# Shaping a minibinder for aprataxin-like protein

The target is the HIT domain of aprataxin-like protein from Schizosaccharomyces pombe.

Target sequence: LKVYIESPESYKNVIYYDDDVVLVRDMFPKSKMHLLLMTRDPHLTHVHPLEIMMKHRSLVEKLVSYVQGDLSGLIFDEARNCLSQQLTNEALCNYIKVGFHAGPSMNNLHLHIMTLDHVSPSL

Starting binder: SKDNWVWPFLIPKAKDKNGKPPEKEIFLIEIDKDGKIIGVVTPKGEVVEFTKDELVEYLKKEKYDVEAFLKQFDQIVEFQKQ

Folding the sequences together gives this model.
Amino acid sequence: LKVYIESPESYKNVIYYDDDVVLVRDMFPKSKMHLLLMTRDPHLTHVHPLEIMMKHRSLVEKLVSYVQGDLSGLIFDEARNCLSQQLTNEALCNYIKVGFHAGPSMNNLHLHIMTLDHVSPSL
Amino acid sequence: SKDNWVWPFLIPKAKDKNGKPPEKEIFLIEIDKDGKIIGVVTPKGEVVEFTKDELVEYLKKEKYDVEAFLKQFDQIVEFQKQ
């Protein structure tokens, strides 16, 4: 994952980047749409679940804000490409979840953005 | 454990009041692979070891939309069990 934050322009799987974040398709997706939103801060590696919970709330809020705001159109378009072009943004909101896999990682801190394909949709 | 997840739960206050759209507030919830809540950080920054039932009681007391939480929680636990 480090190569994506260092040279995002070089990879087709990168669908958005700026100075702060990179949005990339997971090469081993857990669901029909599986994206990673990565911080480009080189010091945020090996982040333990407790550290996310206690120390990084403002970063979590920033990443969630990207998903809900500037990146929402790209994410909805990608979800339609992965699931169905007939799905509205409103319907897609019921399927899309974001989360951190909690454990030591040599990679930069990243938010998973996934469709919940294997879960019964709520009406 | 290394299989736990930390989920940002976006939970609105209960009922929109008089033209104010409900804002979703962020709870950080660590959940193990069995669906057990390990810890919660509330929107105020409080770190609490709630059980699911205790978190529901907190959400009721603080006037959050409990059904929105339960829907998200059930979806996430089902996802984590695969």

Every structure and binding outcome here is a computed prediction, not a measurement.

## The second helix and the first strand

Step 1. Binder Q75, in the second helix, hydrogen-bonds to the backbone of target N94 and touches L116 and V119. Binder S1 has no steady contact. Does S1→M + Q75→I raise binding?

Prediction: It lowers it, so the starting design remains the template, our best so far. I75 rests against target K97 and L116, but its side chain cannot hydrogen-bond, which may explain the loss.

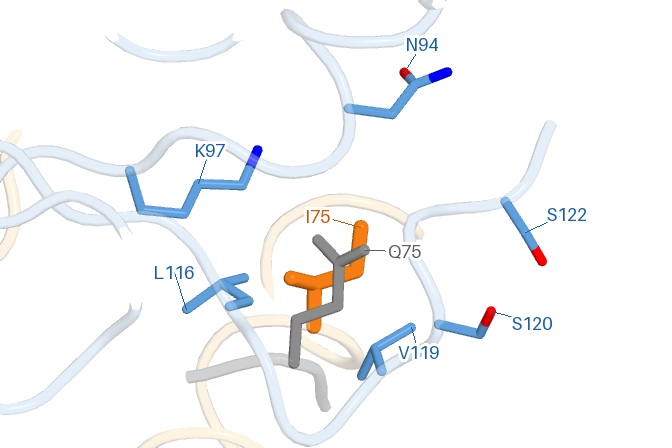
Q75→I near target N94, K97 and L116, with the old side chain gray, the new one orange and target residues blue. These views use one predicted model apiece and draw its polar contacts as dashes; the text counts only contacts that most of the models share.

Step 2. Binder W7, in the first strand, covers target V98, G99 and M114, while binder L28, in the second, meets target M53. Where does W7→Q + L28→V stand against the template?

Prediction: Far behind. V28 still reaches target M53 and Q7 bonds to the backbone of target V98, but the pose shifts. Losing the broad tryptophan ring is the likely cause, though neither mutation is tested alone.

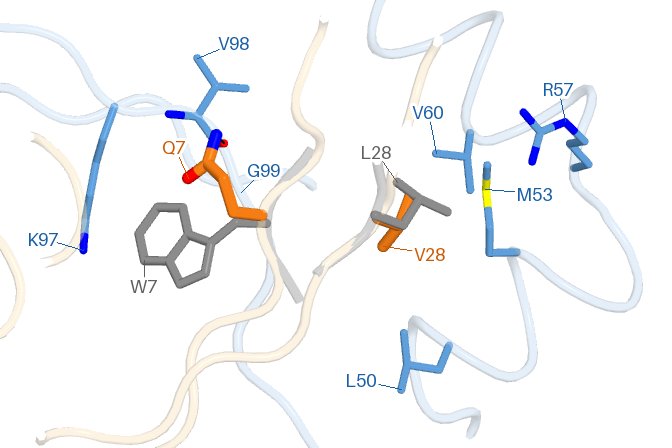
W7→Q + L28→V with target M53, V98 and G99.

Step 3. Binder P8 sits against target V60, V64 and V98, binder K71 touches target S122, and Q75 bonds to target N94. How does P8→Y + K71→E + Q75→H alter recognition?

Prediction: Recognition worsens, and the template stays. Y8 adds a backbone hydrogen bond to target V98, and E71 keeps its contact. H75 trades target N94 for the backbone of S120 and S122, possibly a poor exchange.

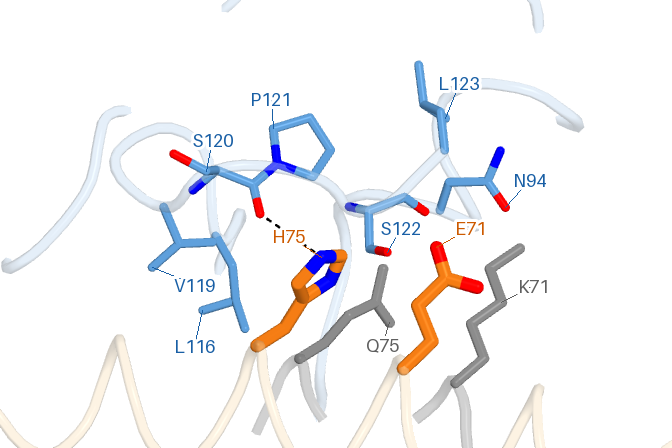
K71→E + Q75→H near target N94, S120 and S122.

Step 4. Binder W5 nestles among target K30, G99, F100, H101, H112 and M114. Binder D3 grazes target H101 and A102, and K71 meets target S122. Does D3→N + W5→Q + K71→T strengthen binding?

Prediction: It weakens it sharply, and the mutations are dropped. The binder cannot be placed reliably, leaving no new contacts to read. Removing such a well-surrounded tryptophan is the main suspect.

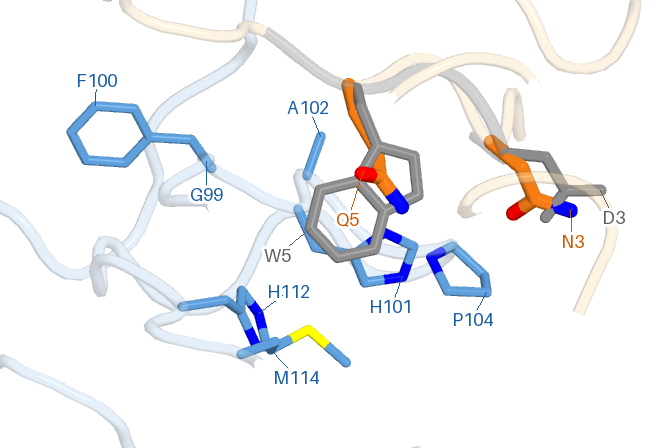
D3→N + W5→Q with target F100, H101, H112 and M114.

## Around target V64 and V98

Step 5. Binder L10 touches target V64, the backbone of binder T42 bonds to target R57, and K71 meets target S122. Where does L10→T + T42→D + K71→R land?

Prediction: Level with the template, which stays. T10 and R71 hydrogen-bond to target Q68 and S122 respectively, perhaps offsetting the lost leucine contact. D42 keeps the backbone bond.

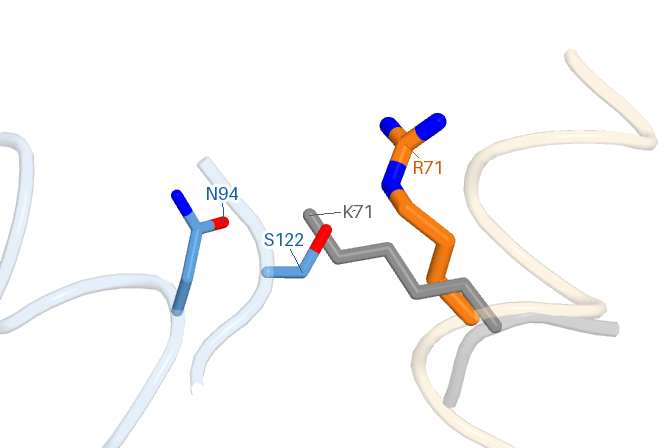
K71→R beside target N94 and S122.

Step 6. Binder L10 leans on target V64, while binder E54 and K63 make no lasting contact. What does L10→P + E54→Q + K63→N do to recognition?

Prediction: It worsens, so the template holds. P10 only brushes target K97, and binder I26 loses target E61 and V64. Proline lacks a backbone NH and may distort the strand.

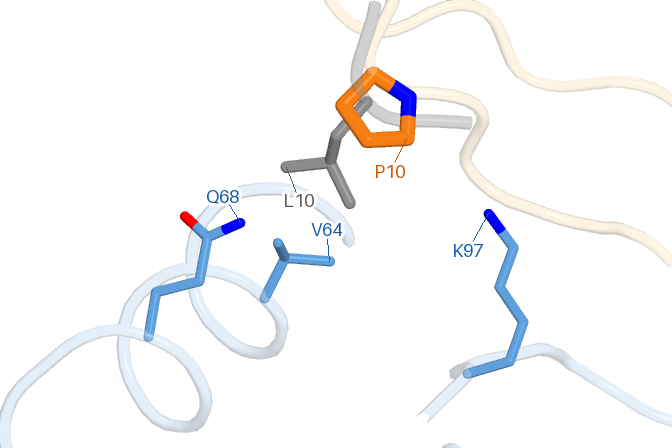
L10→P with target V64, Q68 and K97.

Step 7. Binder P8 contacts target V60, V64 and V98, and binder E25 has no steady partner on the target. Does P8→V + E25→Y raise binding?

Prediction: It does, and this becomes the template. V8 keeps target V64 and V98 and adds a backbone hydrogen bond to the latter, while Y25 makes no stable contact. Valine plausibly helps by extending the strand pairing, although the same bond did not rescue step 3.

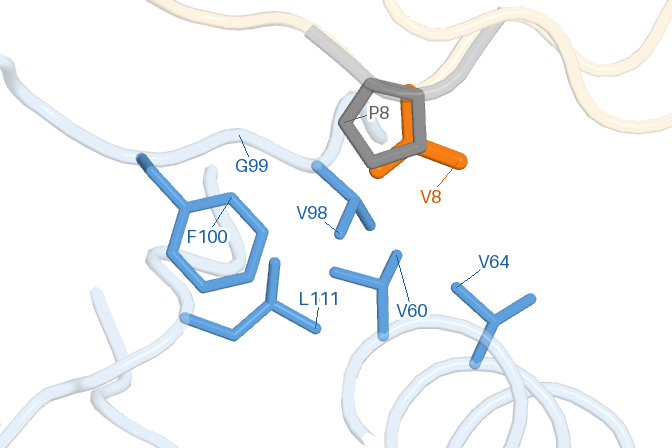
P8→V among target V60, V64 and V98.

Step 8. Binder V8 pairs with target V98, and binder P43 grazes target R57. Q75 now bonds to target K97 and the backbone of N94, S120 and S122. How does V8→Y + P43→E + Q75→W compare with the template?

Prediction: It falls far behind and is set aside. Y8 keeps the pairing, and E43 has no steady contact. W75 spreads over a patch including target Y95, L116 and L123 but loses glutamine's hydrogen bonds, suggesting that bulk cannot replace them.

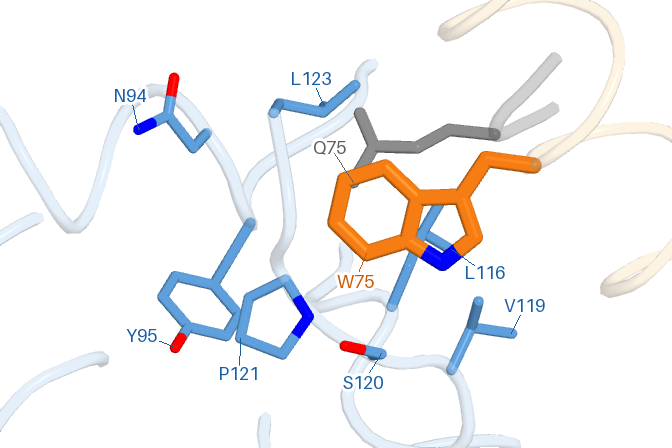
Q75→W near target N94, Y95, L116 and L123.

## Beside target H101 and A102

Step 9. In the binder's loops, D3 skims target H101, P43 skims target R57, and A14 has no regular contact. How does D3→E + A14→P + P43→I alter recognition?

Prediction: It is about unchanged, and the template stays. The longer E3 hydrogen-bonds to target H101, while P14 and I43 add no contacts. A bond from a loop at the edge may be worth little.

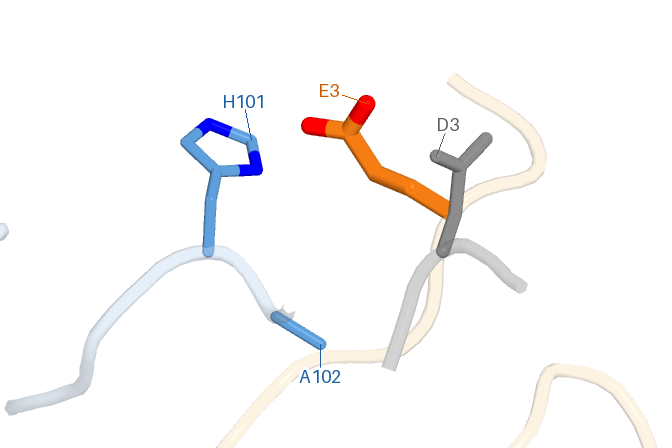
D3→E beside target H101 and A102.

Step 10. Binder N4 pairs with the backbone of target A102, W5 lies by target H101, H112 and M114, and Q75 bonds around target N94. Does N4→Y + W5→Q + Q75→L improve binding?

Prediction: No, binding drops, and none is kept. The pose shifts: Y4 retains the pairing, Q5 makes only glancing contacts, and L75 touches target Y95. Losing either the ring at 5 or the hydrogen bonds at 75 could be responsible.

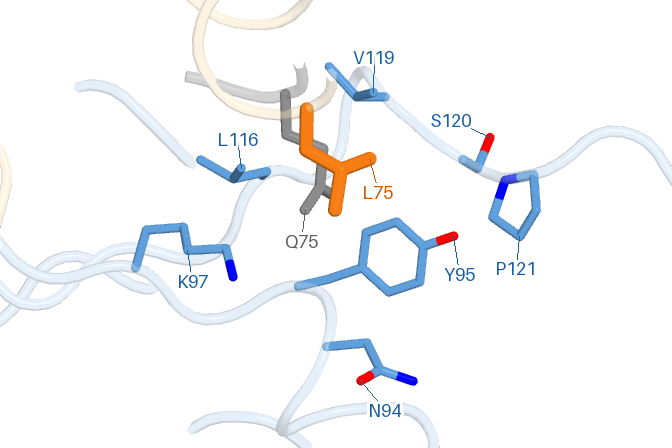
Q75→L with target N94, Y95 and K97.

## The helical surface from target L50 to Q68

Step 11. Binder L10 now only brushes target V64 and Q68. Binder G39, in the third strand, grazes target M53, and binder E78 rests on target V119. Where does L10→Q + G39→E + E78→K stand?

Prediction: Ahead, making it the new template. Q10 hydrogen-bonds to target Q68, E39 lays a side chain against target M53, and K78 lightly touches target H118 and V119. The first two look helpful, but their effects cannot be separated.

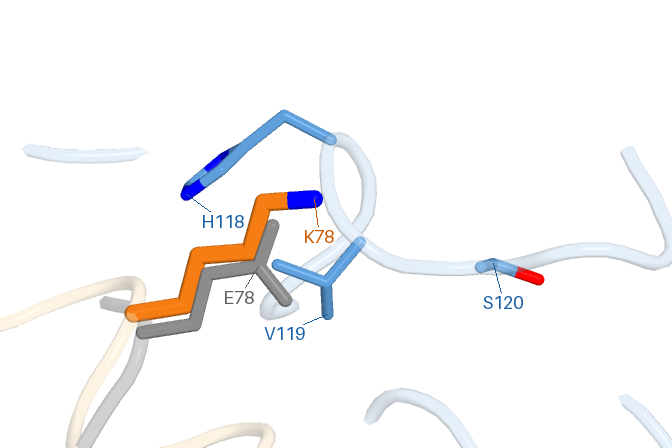
E78→K near target H118 and V119.

Step 12. Binder V8 touches and pairs with target V98, while binder Q80 has no steady contact. How does V8→I + Q80→A affect recognition?

Prediction: It is essentially unchanged, so the template keeps V8 and Q80. I8 preserves the pairing and also reaches target V60, V64 and F100. Valine apparently supplies enough nonpolar surface already.

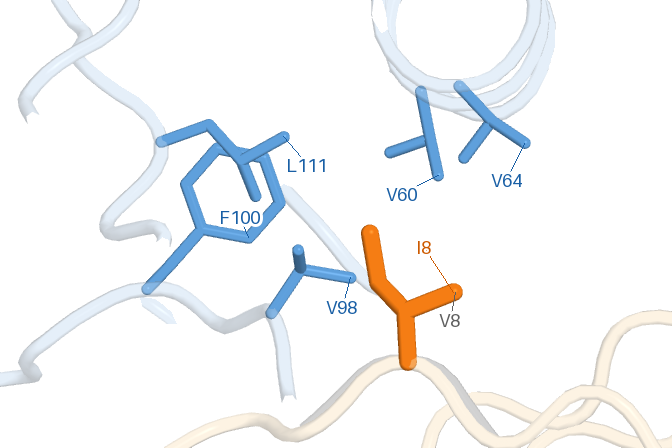
V8→I among target V60, V64, V98 and F100.

Step 13. Binder E39 lies against target M53, while binder A14 and K63 lack stable contacts. Does A14→V + E39→K + K63→N raise binding?

Prediction: It does, and all three join the template. K39 still touches target M53, and V14 and N63 gain no partners. Elsewhere, binder L28 and V47 pick up target I52 and M54 respectively. The contacts do not reveal which mutation helps.

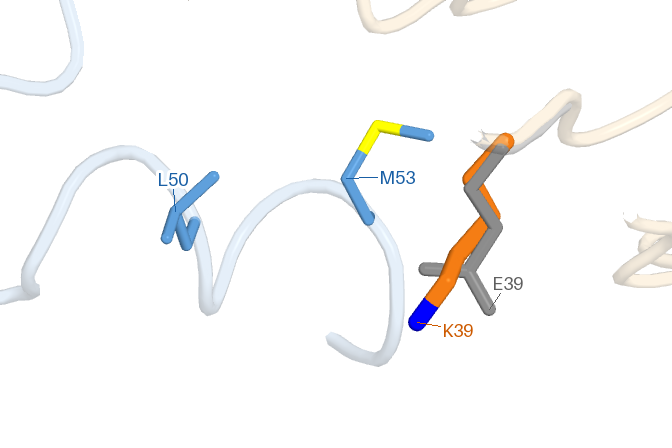
E39→K beside target L50 and M53.

Step 14. Binder V6 touches target M53 and pairs with F100, while binder F79 meets target K30, M114 and L116. Where does V6→K + F79→Y sit relative to the template?

Prediction: Level, so neither is adopted. K6 keeps the pairing and contacts target L50, M53 and F100, its long carbon chain perhaps standing in for valine. Y79 retains target M114 and L116.

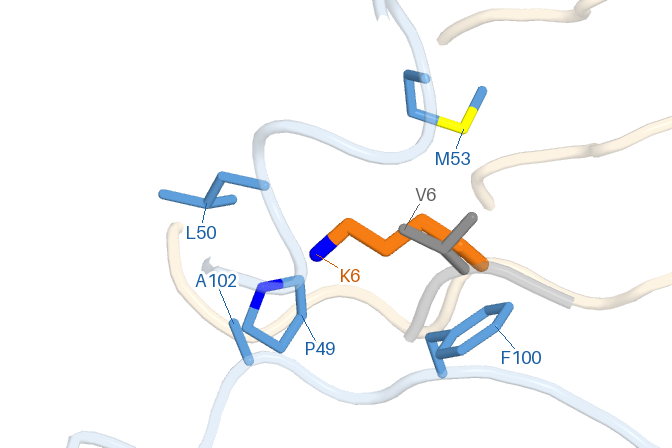
V6→K with target L50, M53 and F100.

## What the target wants

The best design comes from step 13 and is predicted to bind far better than the start, with a confidently modelled interface. It carries P8→V + L10→Q + A14→V + E25→Y + G39→K + K63→N + E78→K.

Final binder: SKDNWVWVFQIPKVKDKNGKPPEKYIFLIEIDKDGKIIKVVTPKGEVVEFTKDELVEYLKKENYDVEAFLKQFDQIVKFQKQ

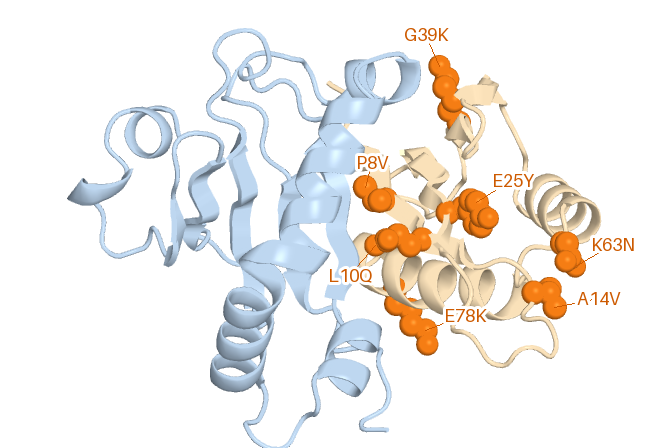
The final complex, with the target pale blue, the binder pale orange and side chains that differ from the start as orange spheres.

The predictions favor a binder strand whose positions 4, 6 and 8 pair with the backbone of target A102, F100 and V98. That strand does best with tryptophans at 5 and 7, and valine or isoleucine at 8. Binder position 10 accepts a polar side chain that reaches target Q68.

In the binder's second helix, they favor glutamine at 75, bonding to target N94 and K97, and accept phenylalanine or tyrosine at 79 against target M114 and L116. Target M53 is covered by binder V6, E30, K39 and V41, so the carbon stems of charged residues can apparently serve there too.

They argue against glutamine at binder positions 5 or 7, proline at 8 or 10, and nonpolar or aromatic replacements for Q75. Each of these was changed alongside other mutations, so the individual preferences remain inferences.